Mutating a minibinder against NADH-quinone oxidoreductase subunit C

The target is NADH-quinone oxidoreductase subunit C from Acidobacteriota, or possibly one domain of it: MPLEPAITDVEQLKDKPALAKLLASDSIVVEQVKWDRDELSIWVSRESLVDAVKLLRDSSETQFTFLSDVTCTDWYPSEPRFEVSYHFLSIPRKDRVRLKVKLLGDDAQVDSLFSVFPSCNFFEREVFDLFGVRFHGHPNLARIMMPEDWKGHPLRKDYPVEGYR

The starting design is a helical minibinder of 69 residues: DKLEKMRTKLINLGYDFADEFKDNPELYKEKMERFKVIKEKLNKAKSFKEMMDVFFELRAAFVEVFAKQ

The site on the target has three parts. A loop running from Arg143 to Trp150 offers the hydrophobic Ile144, Met145, Met146 and Pro147, followed by the acidic Glu148 and Asp149. A helical patch displays Phe122, Phe123 and Glu126, and a nearby strand carries Asp69. The binder lays its first and third helices across this surface.

Every structure and binding effect described here is computed by a model that predicts and evaluates the interface, and none is measured. Each step makes one mutation in the incumbent, the best design so far.

Step 1 changes leucine 10 to methionine, and the model finds the design about as likely to bind as before. Either side chain reaches from the first helix to the target's Met145, so the two seem interchangeable here. The incumbent keeps its leucine.

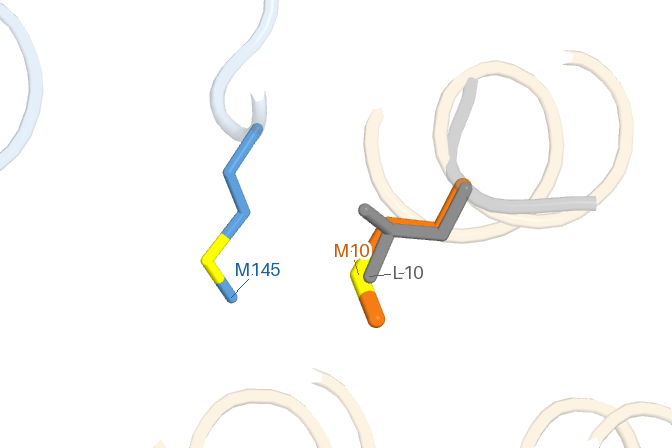
Leucine 10 to methionine, with the old side chain in gray, the new one in orange and the target's Met145 in blue. Throughout, dashed lines are the polar contacts of just the one model drawn; the text counts only contacts that most of the models share.

Step 2, phenylalanine 66 to arginine, makes binding more likely by the model and gives a new incumbent. The ring, at the end of the third helix, lay against the target's Phe122, Phe123 and Ile144, while the arginine has no consistent partner. The benefit may come from the binder settling differently: its Leu13 now meets the target's Phe122, its Val63 meets Phe123, and its Arg59 hydrogen bonds to the backbone of Val70.

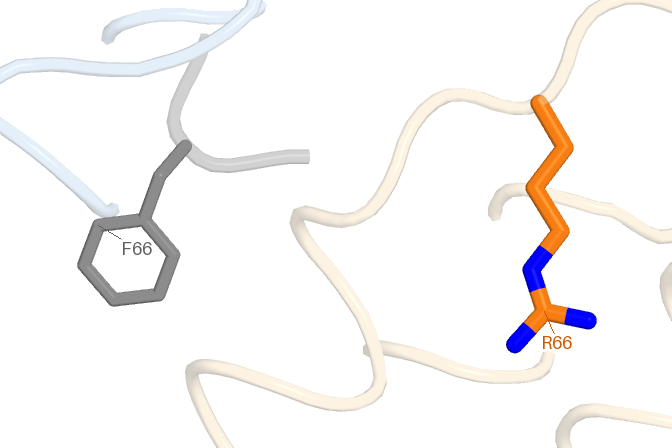
Phenylalanine 66 to arginine, with the old binder overlaid on the new pose and no target residue near enough to draw.

In step 3, arginine 59 becomes leucine, and predicted binding is far less likely. From the third helix, Arg59 forms salt bridges with the target's Asp69 and Glu126 as well as its bond to Val70. Leucine can supply none of these, which probably explains why the model can no longer place the binder with confidence. The arginine stays.

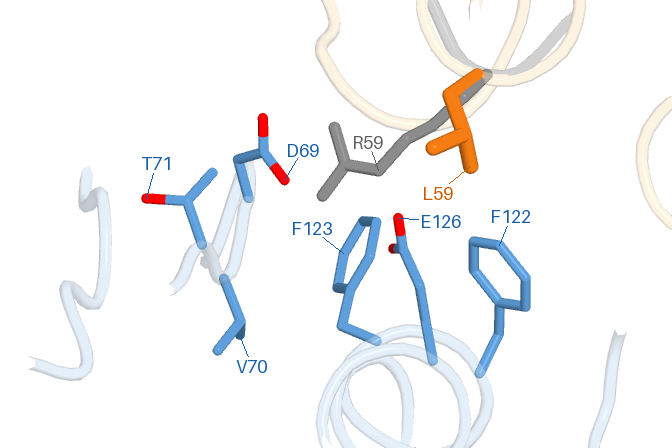
Arginine 59 to leucine, overlaid on the earlier pose among target residues including Asp69, Val70, Phe123 and Glu126.

Step 4 takes phenylalanine 55 to tyrosine, which the model judges more likely to bind. This third-helix ring still rests on the target's Glu126 and Met145, and its new hydroxyl hydrogen bonds to Glu126. Gaining a polar bond without giving up packing is the likely advantage, and the mutation is carried forward.

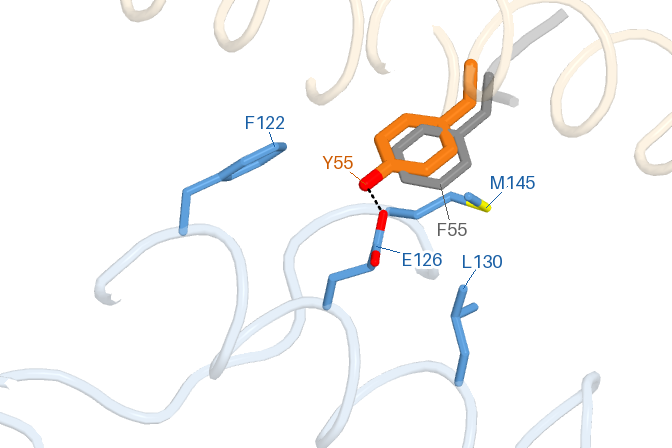
Phenylalanine 55 to tyrosine, near the target's Phe122, Glu126, Leu130 and Met145.

With lysine 5 to glutamate in step 5, the modelled likelihood of binding rises. This first-helix position stays against the target's Pro147 but trades a salt bridge with Asp149 for a hydrogen bond to the backbone of Glu148. The binder's Lys2 takes over Asp149, while its Lys9 bonds to the backbone of Met146 and no longer sits close to the target's positive Arg125. These shifts may explain why an acid suits a spot beside an acidic loop. Glu5 joins the incumbent.

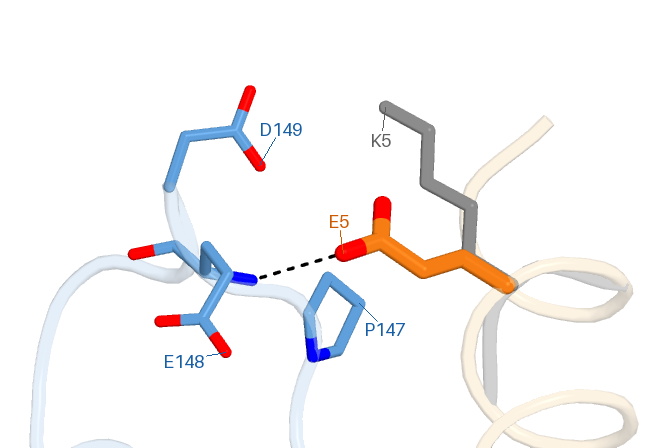
Lysine 5 to glutamate, beside the target's Pro147, Glu148 and Asp149.

Step 6 changes lysine 9 to arginine, and the result is less likely to bind, by the model. Arginine preserves the salt bridge with the target's Glu148 and the hydrogen bond to the backbone of Arg143. However, it loses the bond to Met146 and brings its charge near Arg125. Lysine's compact tip seems the better fit, and it is retained.

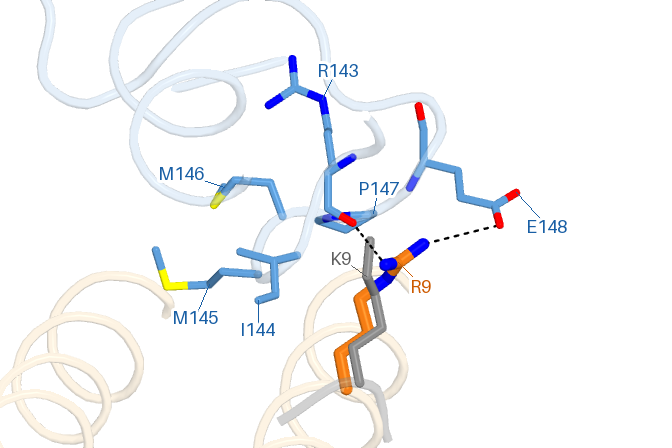
Lysine 9 to arginine, along the target loop from Arg143 to Glu148.

Step 7 turns phenylalanine 17 to methionine, and the model rates binding as more likely. Both side chains touch the target's Phe122 from the first helix, but there is a change at the binder's Arg66. It now lies against the target's Phe66 and hydrogen bonds to the backbone of Leu67 and Ser68. A slimmer, more flexible residue at 17 may let this end of the binder reach the strand. This becomes the incumbent.

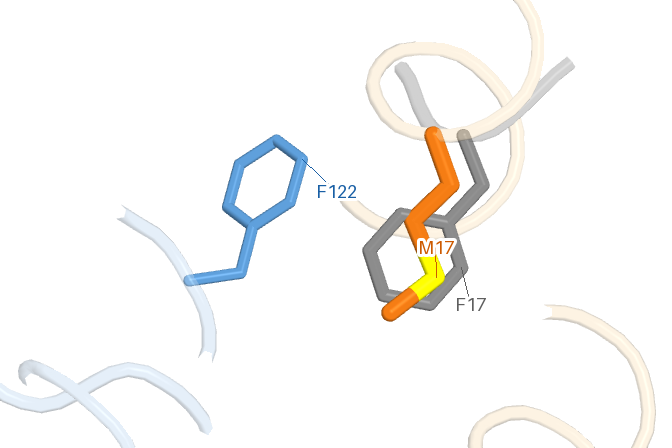
Phenylalanine 17 to methionine, next to the target's Phe122.

At the same position, step 8 tries methionine 17 to tyrosine, which lowers the predicted chance of binding. Tyrosine leaves the target's Phe122 to hydrogen bond with Glu126. The binder's Leu13 also loses Phe122, and its Lys2 and Lys9 lose their links to Asp149 and Arg143. Like the previous step, this suggests that a ring fits less well here, and Met17 remains.

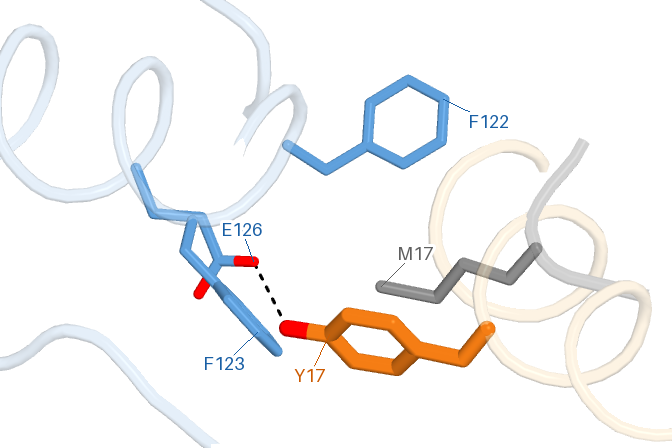
Methionine 17 to tyrosine, with the target's Phe122, Phe123 and Glu126.

Step 9, leucine 13 to methionine, leaves the design far less likely to bind in the model. Leu13, on the first helix, spans the target's Phe122 and Ile144, whereas methionine touches only Ile144. The binder's Arg66 also loses its bond to Ser68. Leucine's branched shape may be what ties the target's helix and loop together, so hydrophobicity alone seems insufficient. The mutation is dropped.

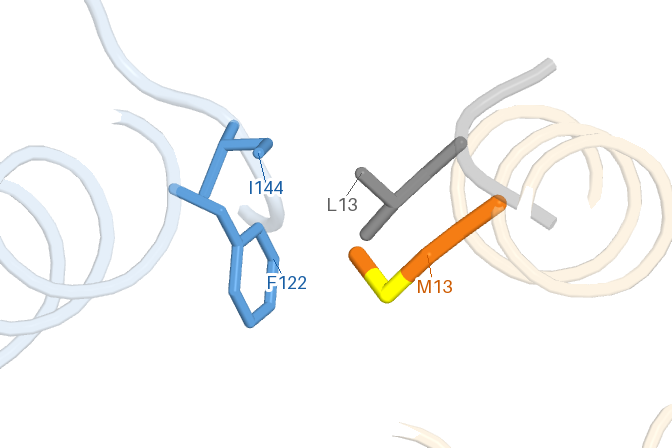
Leucine 13 to methionine, by the target's Phe122 and Ile144.

Step 10 revisits lysine 9 to arginine, now with Met17 in place, and the model finds binding far less likely. Arginine adds packing against the target's Pro147 and Glu148, but again gives up the Met146 backbone bond and approaches Arg125. The extra surface apparently cannot offset those costs, and the incumbent stands.

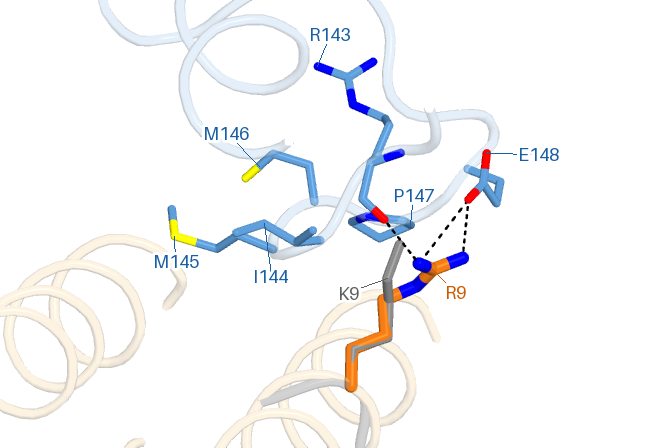
Lysine 9 to arginine, with the target's Arg143, Met146, Pro147, Glu148 and their neighbours.

Step 11 changes lysine 9 to methionine, and the computed likelihood of binding falls steeply. Methionine lies along the target's Ile144, Met145 and Met146, but cannot reproduce lysine's backbone hydrogen bonds or its salt bridge with Glu148. Taken with the arginine results, this points to a need for both charge and the right geometry. Lys9 is kept.

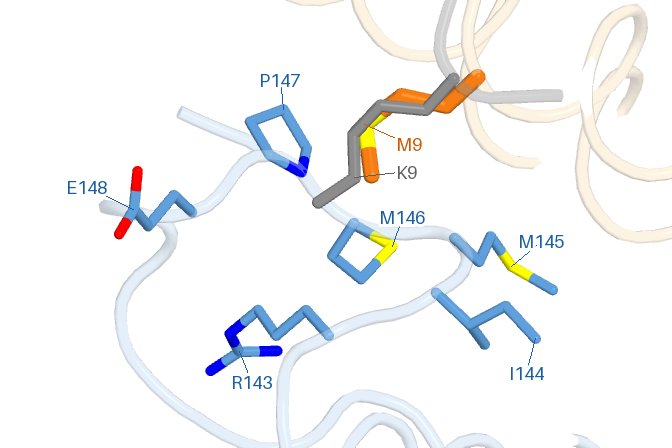
Lysine 9 to methionine, against target residues Arg143 through Glu148.

In step 12, lysine 2 goes to alanine, with no real change in how likely the model considers binding. Lys2, at the start of the first helix, touches the target's Pro147 and Trp150 and pairs with Asp149, while alanine only grazes Pro147. New packing by the binder's Met6 and Tyr55 may compensate, or the salt bridge may be worth little. The incumbent is unchanged.

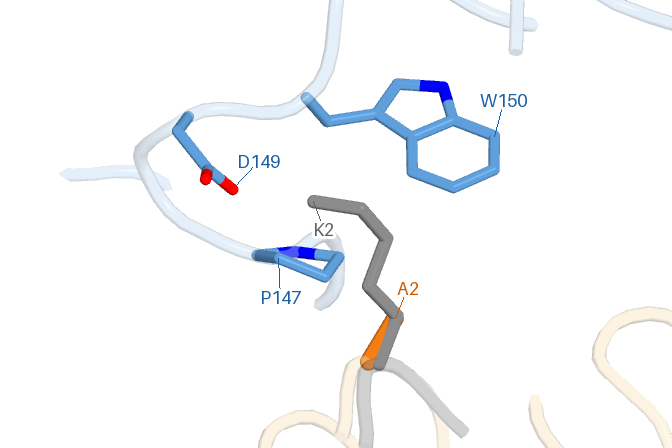
Lysine 2 to alanine, near the target's Pro147, Asp149 and Trp150.

Step 13 is phenylalanine 48 to methionine, and the two designs are about equally likely to bind, by the model. From the third helix, methionine keeps the contact with the target's Trp150 and adds Pro147. An aromatic ring does not appear essential here, but with nothing clearly gained, Phe48 stays.

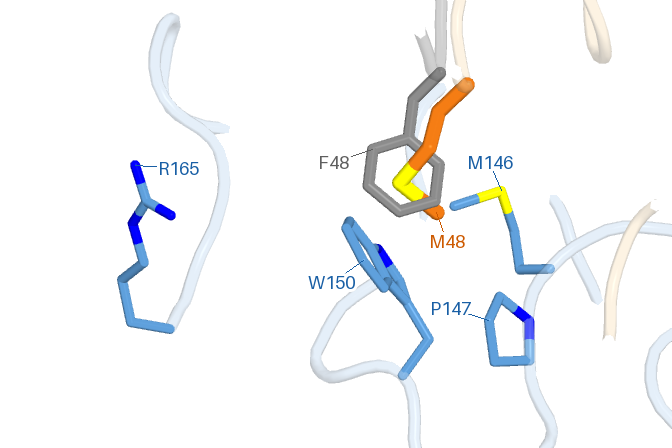
Phenylalanine 48 to methionine, with the target's Met146, Pro147, Trp150 and Arg165.

Changing methionine 52 to arginine in step 14 makes predicted binding far less likely. This third-helix position keeps the target's Met145 but loses Pro154. Farther along, the binder's Phe62 leaves Phe122 and its Arg66 loses part of its hold on the strand. A charge with no partner in a hydrophobic patch is a plausible cause, and the mutation is discarded.

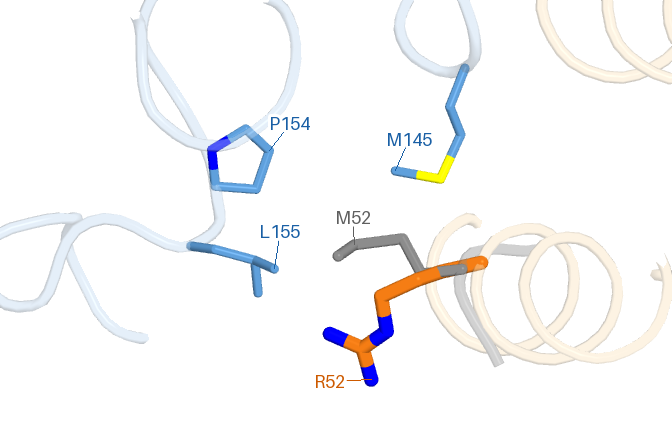
Methionine 52 to arginine, beside the target's Met145, Pro154 and Leu155.

Step 15 converts glutamate 20 to aspartate, which the model considers less likely to bind. Glu20, on the first helix, only brushes the target's Ser119, and the shorter aspartate has no lasting contact. That hardly explains the result, although the binder's Phe62 also loses Phe122 and its Arg66 loses the backbone bonds to Leu67 and Ser68. The incumbent keeps glutamate.

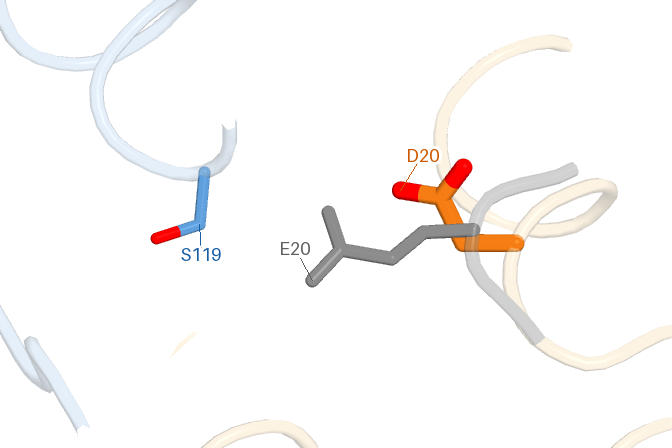
Glutamate 20 to aspartate, near the target's Ser119.

Step 16 returns arginine 66 to phenylalanine, and by the model the design is far less likely to bind. The ring regains the target's Phe122, Phe123 and Ile144, at the price of hydrogen bonds to Leu67, Ser68 and Ser119. The binder's Phe62 and Val63 also come off Phe122 and Phe123. The ring seems to compete for a patch that its neighbours already cover, and Arg66 stays.

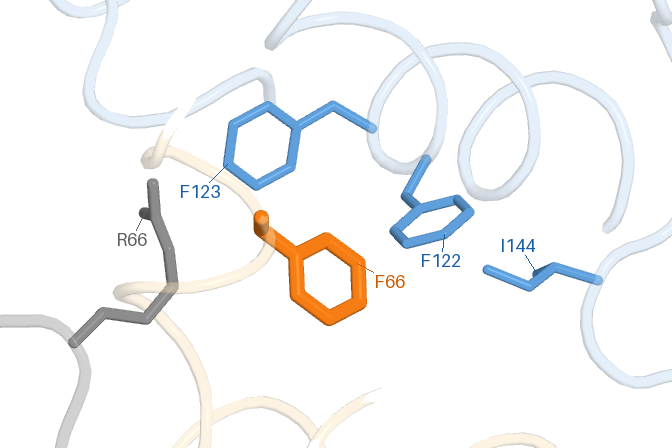
Arginine 66 to phenylalanine, with the old binder overlaid on the new pose by the target's Phe122, Phe123 and Ile144.

Step 17 changes lysine 31 to phenylalanine, and binding becomes more likely in the model. The position is on the second helix, and neither residue makes sustained contact with the target. Elsewhere, the binder's Met6, Glu20 and Tyr55 pick up the target's Pro147, Phe122 and Ile144, respectively, while its Met52 loses Pro154. The binder's own helices may pack differently, but the contacts leave the cause open. Phe31 enters the incumbent.

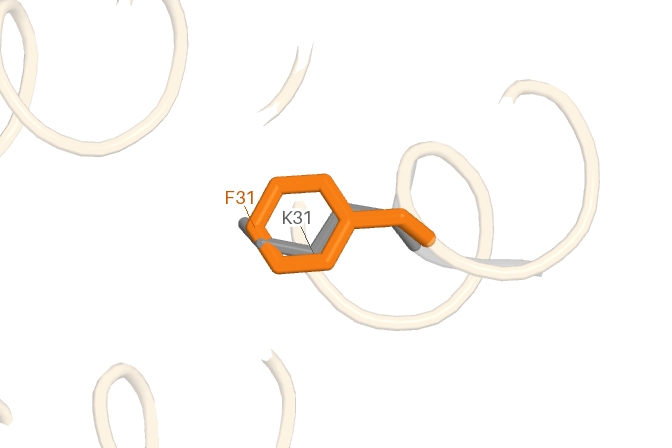
Lysine 31 to phenylalanine, with no target residue close enough to show.

Step 18, glutamate 20 to methionine, leaves the predicted chance of binding about level. Glutamate now rests on the target's Phe122, which methionine only skims, and the binder's Arg66 loses its bond to Ser68. A hydrophobic side chain brings no evident benefit here, so Glu20 remains.

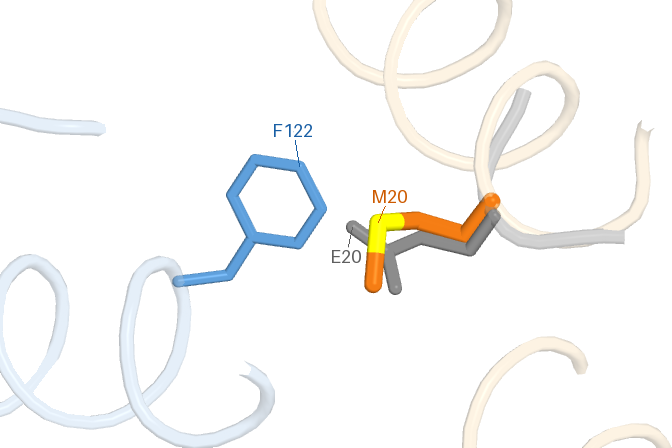
Glutamate 20 to methionine, next to the target's Phe122.

Step 19 takes tyrosine 55 to arginine, and the model rates the design far less likely to bind. Arginine forms a salt bridge with the target's Glu126 and touches Leu130 and Met145, but loses the ring's packing on Glu126 and Ile144. Since the binder's Arg59 already pairs with Glu126, another positive charge may add too little to replace the ring. Tyr55 is retained.

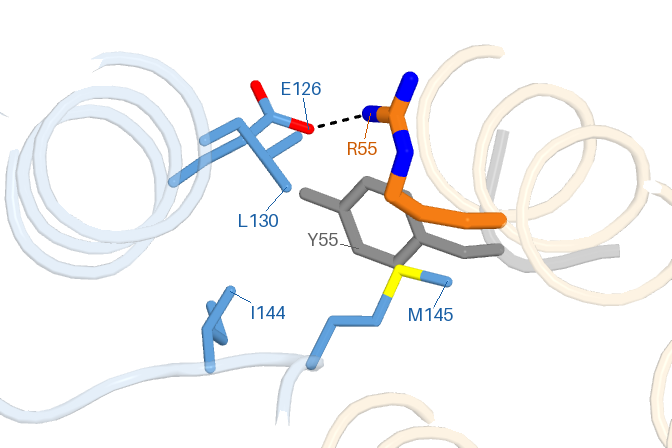
Tyrosine 55 to arginine, among the target's Glu126, Leu130, Ile144 and Met145.

The best design overall is the incumbent from step 17: DKLEEMRTKLINLGYDMADEFKDNPELYKEFMERFKVIKEKLNKAKSFKEMMDVYFELRAAFVEVRAKQ

It carries lysine 5 to glutamate, phenylalanine 17 to methionine, lysine 31 to phenylalanine, phenylalanine 55 to tyrosine and phenylalanine 66 to arginine. By the model, it is far more likely to bind than the starting design, and its interface is predicted with confidence.

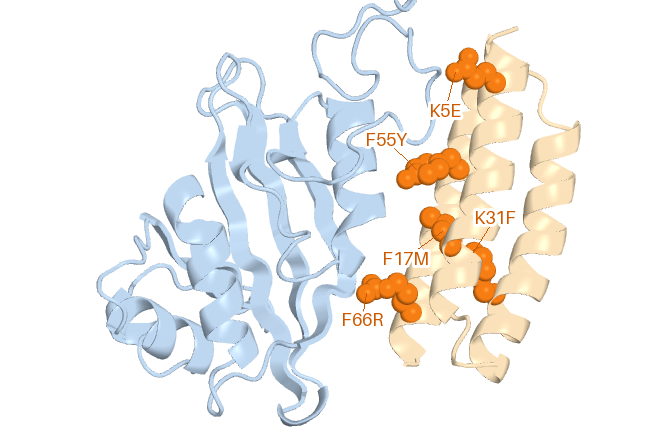
The final complex, with the target in pale blue, the binder in pale orange and the side chains that differ from the start as orange spheres.

For this target, the predictions favor a hydrophobic face held in place by specific polar contacts. On the binder, that means arginine at 59 for the target's Asp69 and Glu126, lysine at 9 for the loop backbone and Glu148, and arginine at 66 for the strand backbone and Ser119. Between them, the model prefers tyrosine at 55 to combine packing with a bond to Glu126, branched leucine at 13 across Phe122 and Ile144, and flexible methionines at 17 and 52 against Phe122 and Met145. Phenylalanine at 31 helps from outside the interface.

Binder positions 2, 10 and 48 tolerate the mutations tried, and position 20 accepts methionine but fares worse with aspartate. The predictions argue against rings at 17 and 66, arginine at 52 or 55, and hydrophobic replacements for the charges at 9 and 59. Even the conservative changes to arginine at 9 and methionine at 13 are disfavored, which suggests that the target needs a particular shape at these positions as well as a particular chemistry.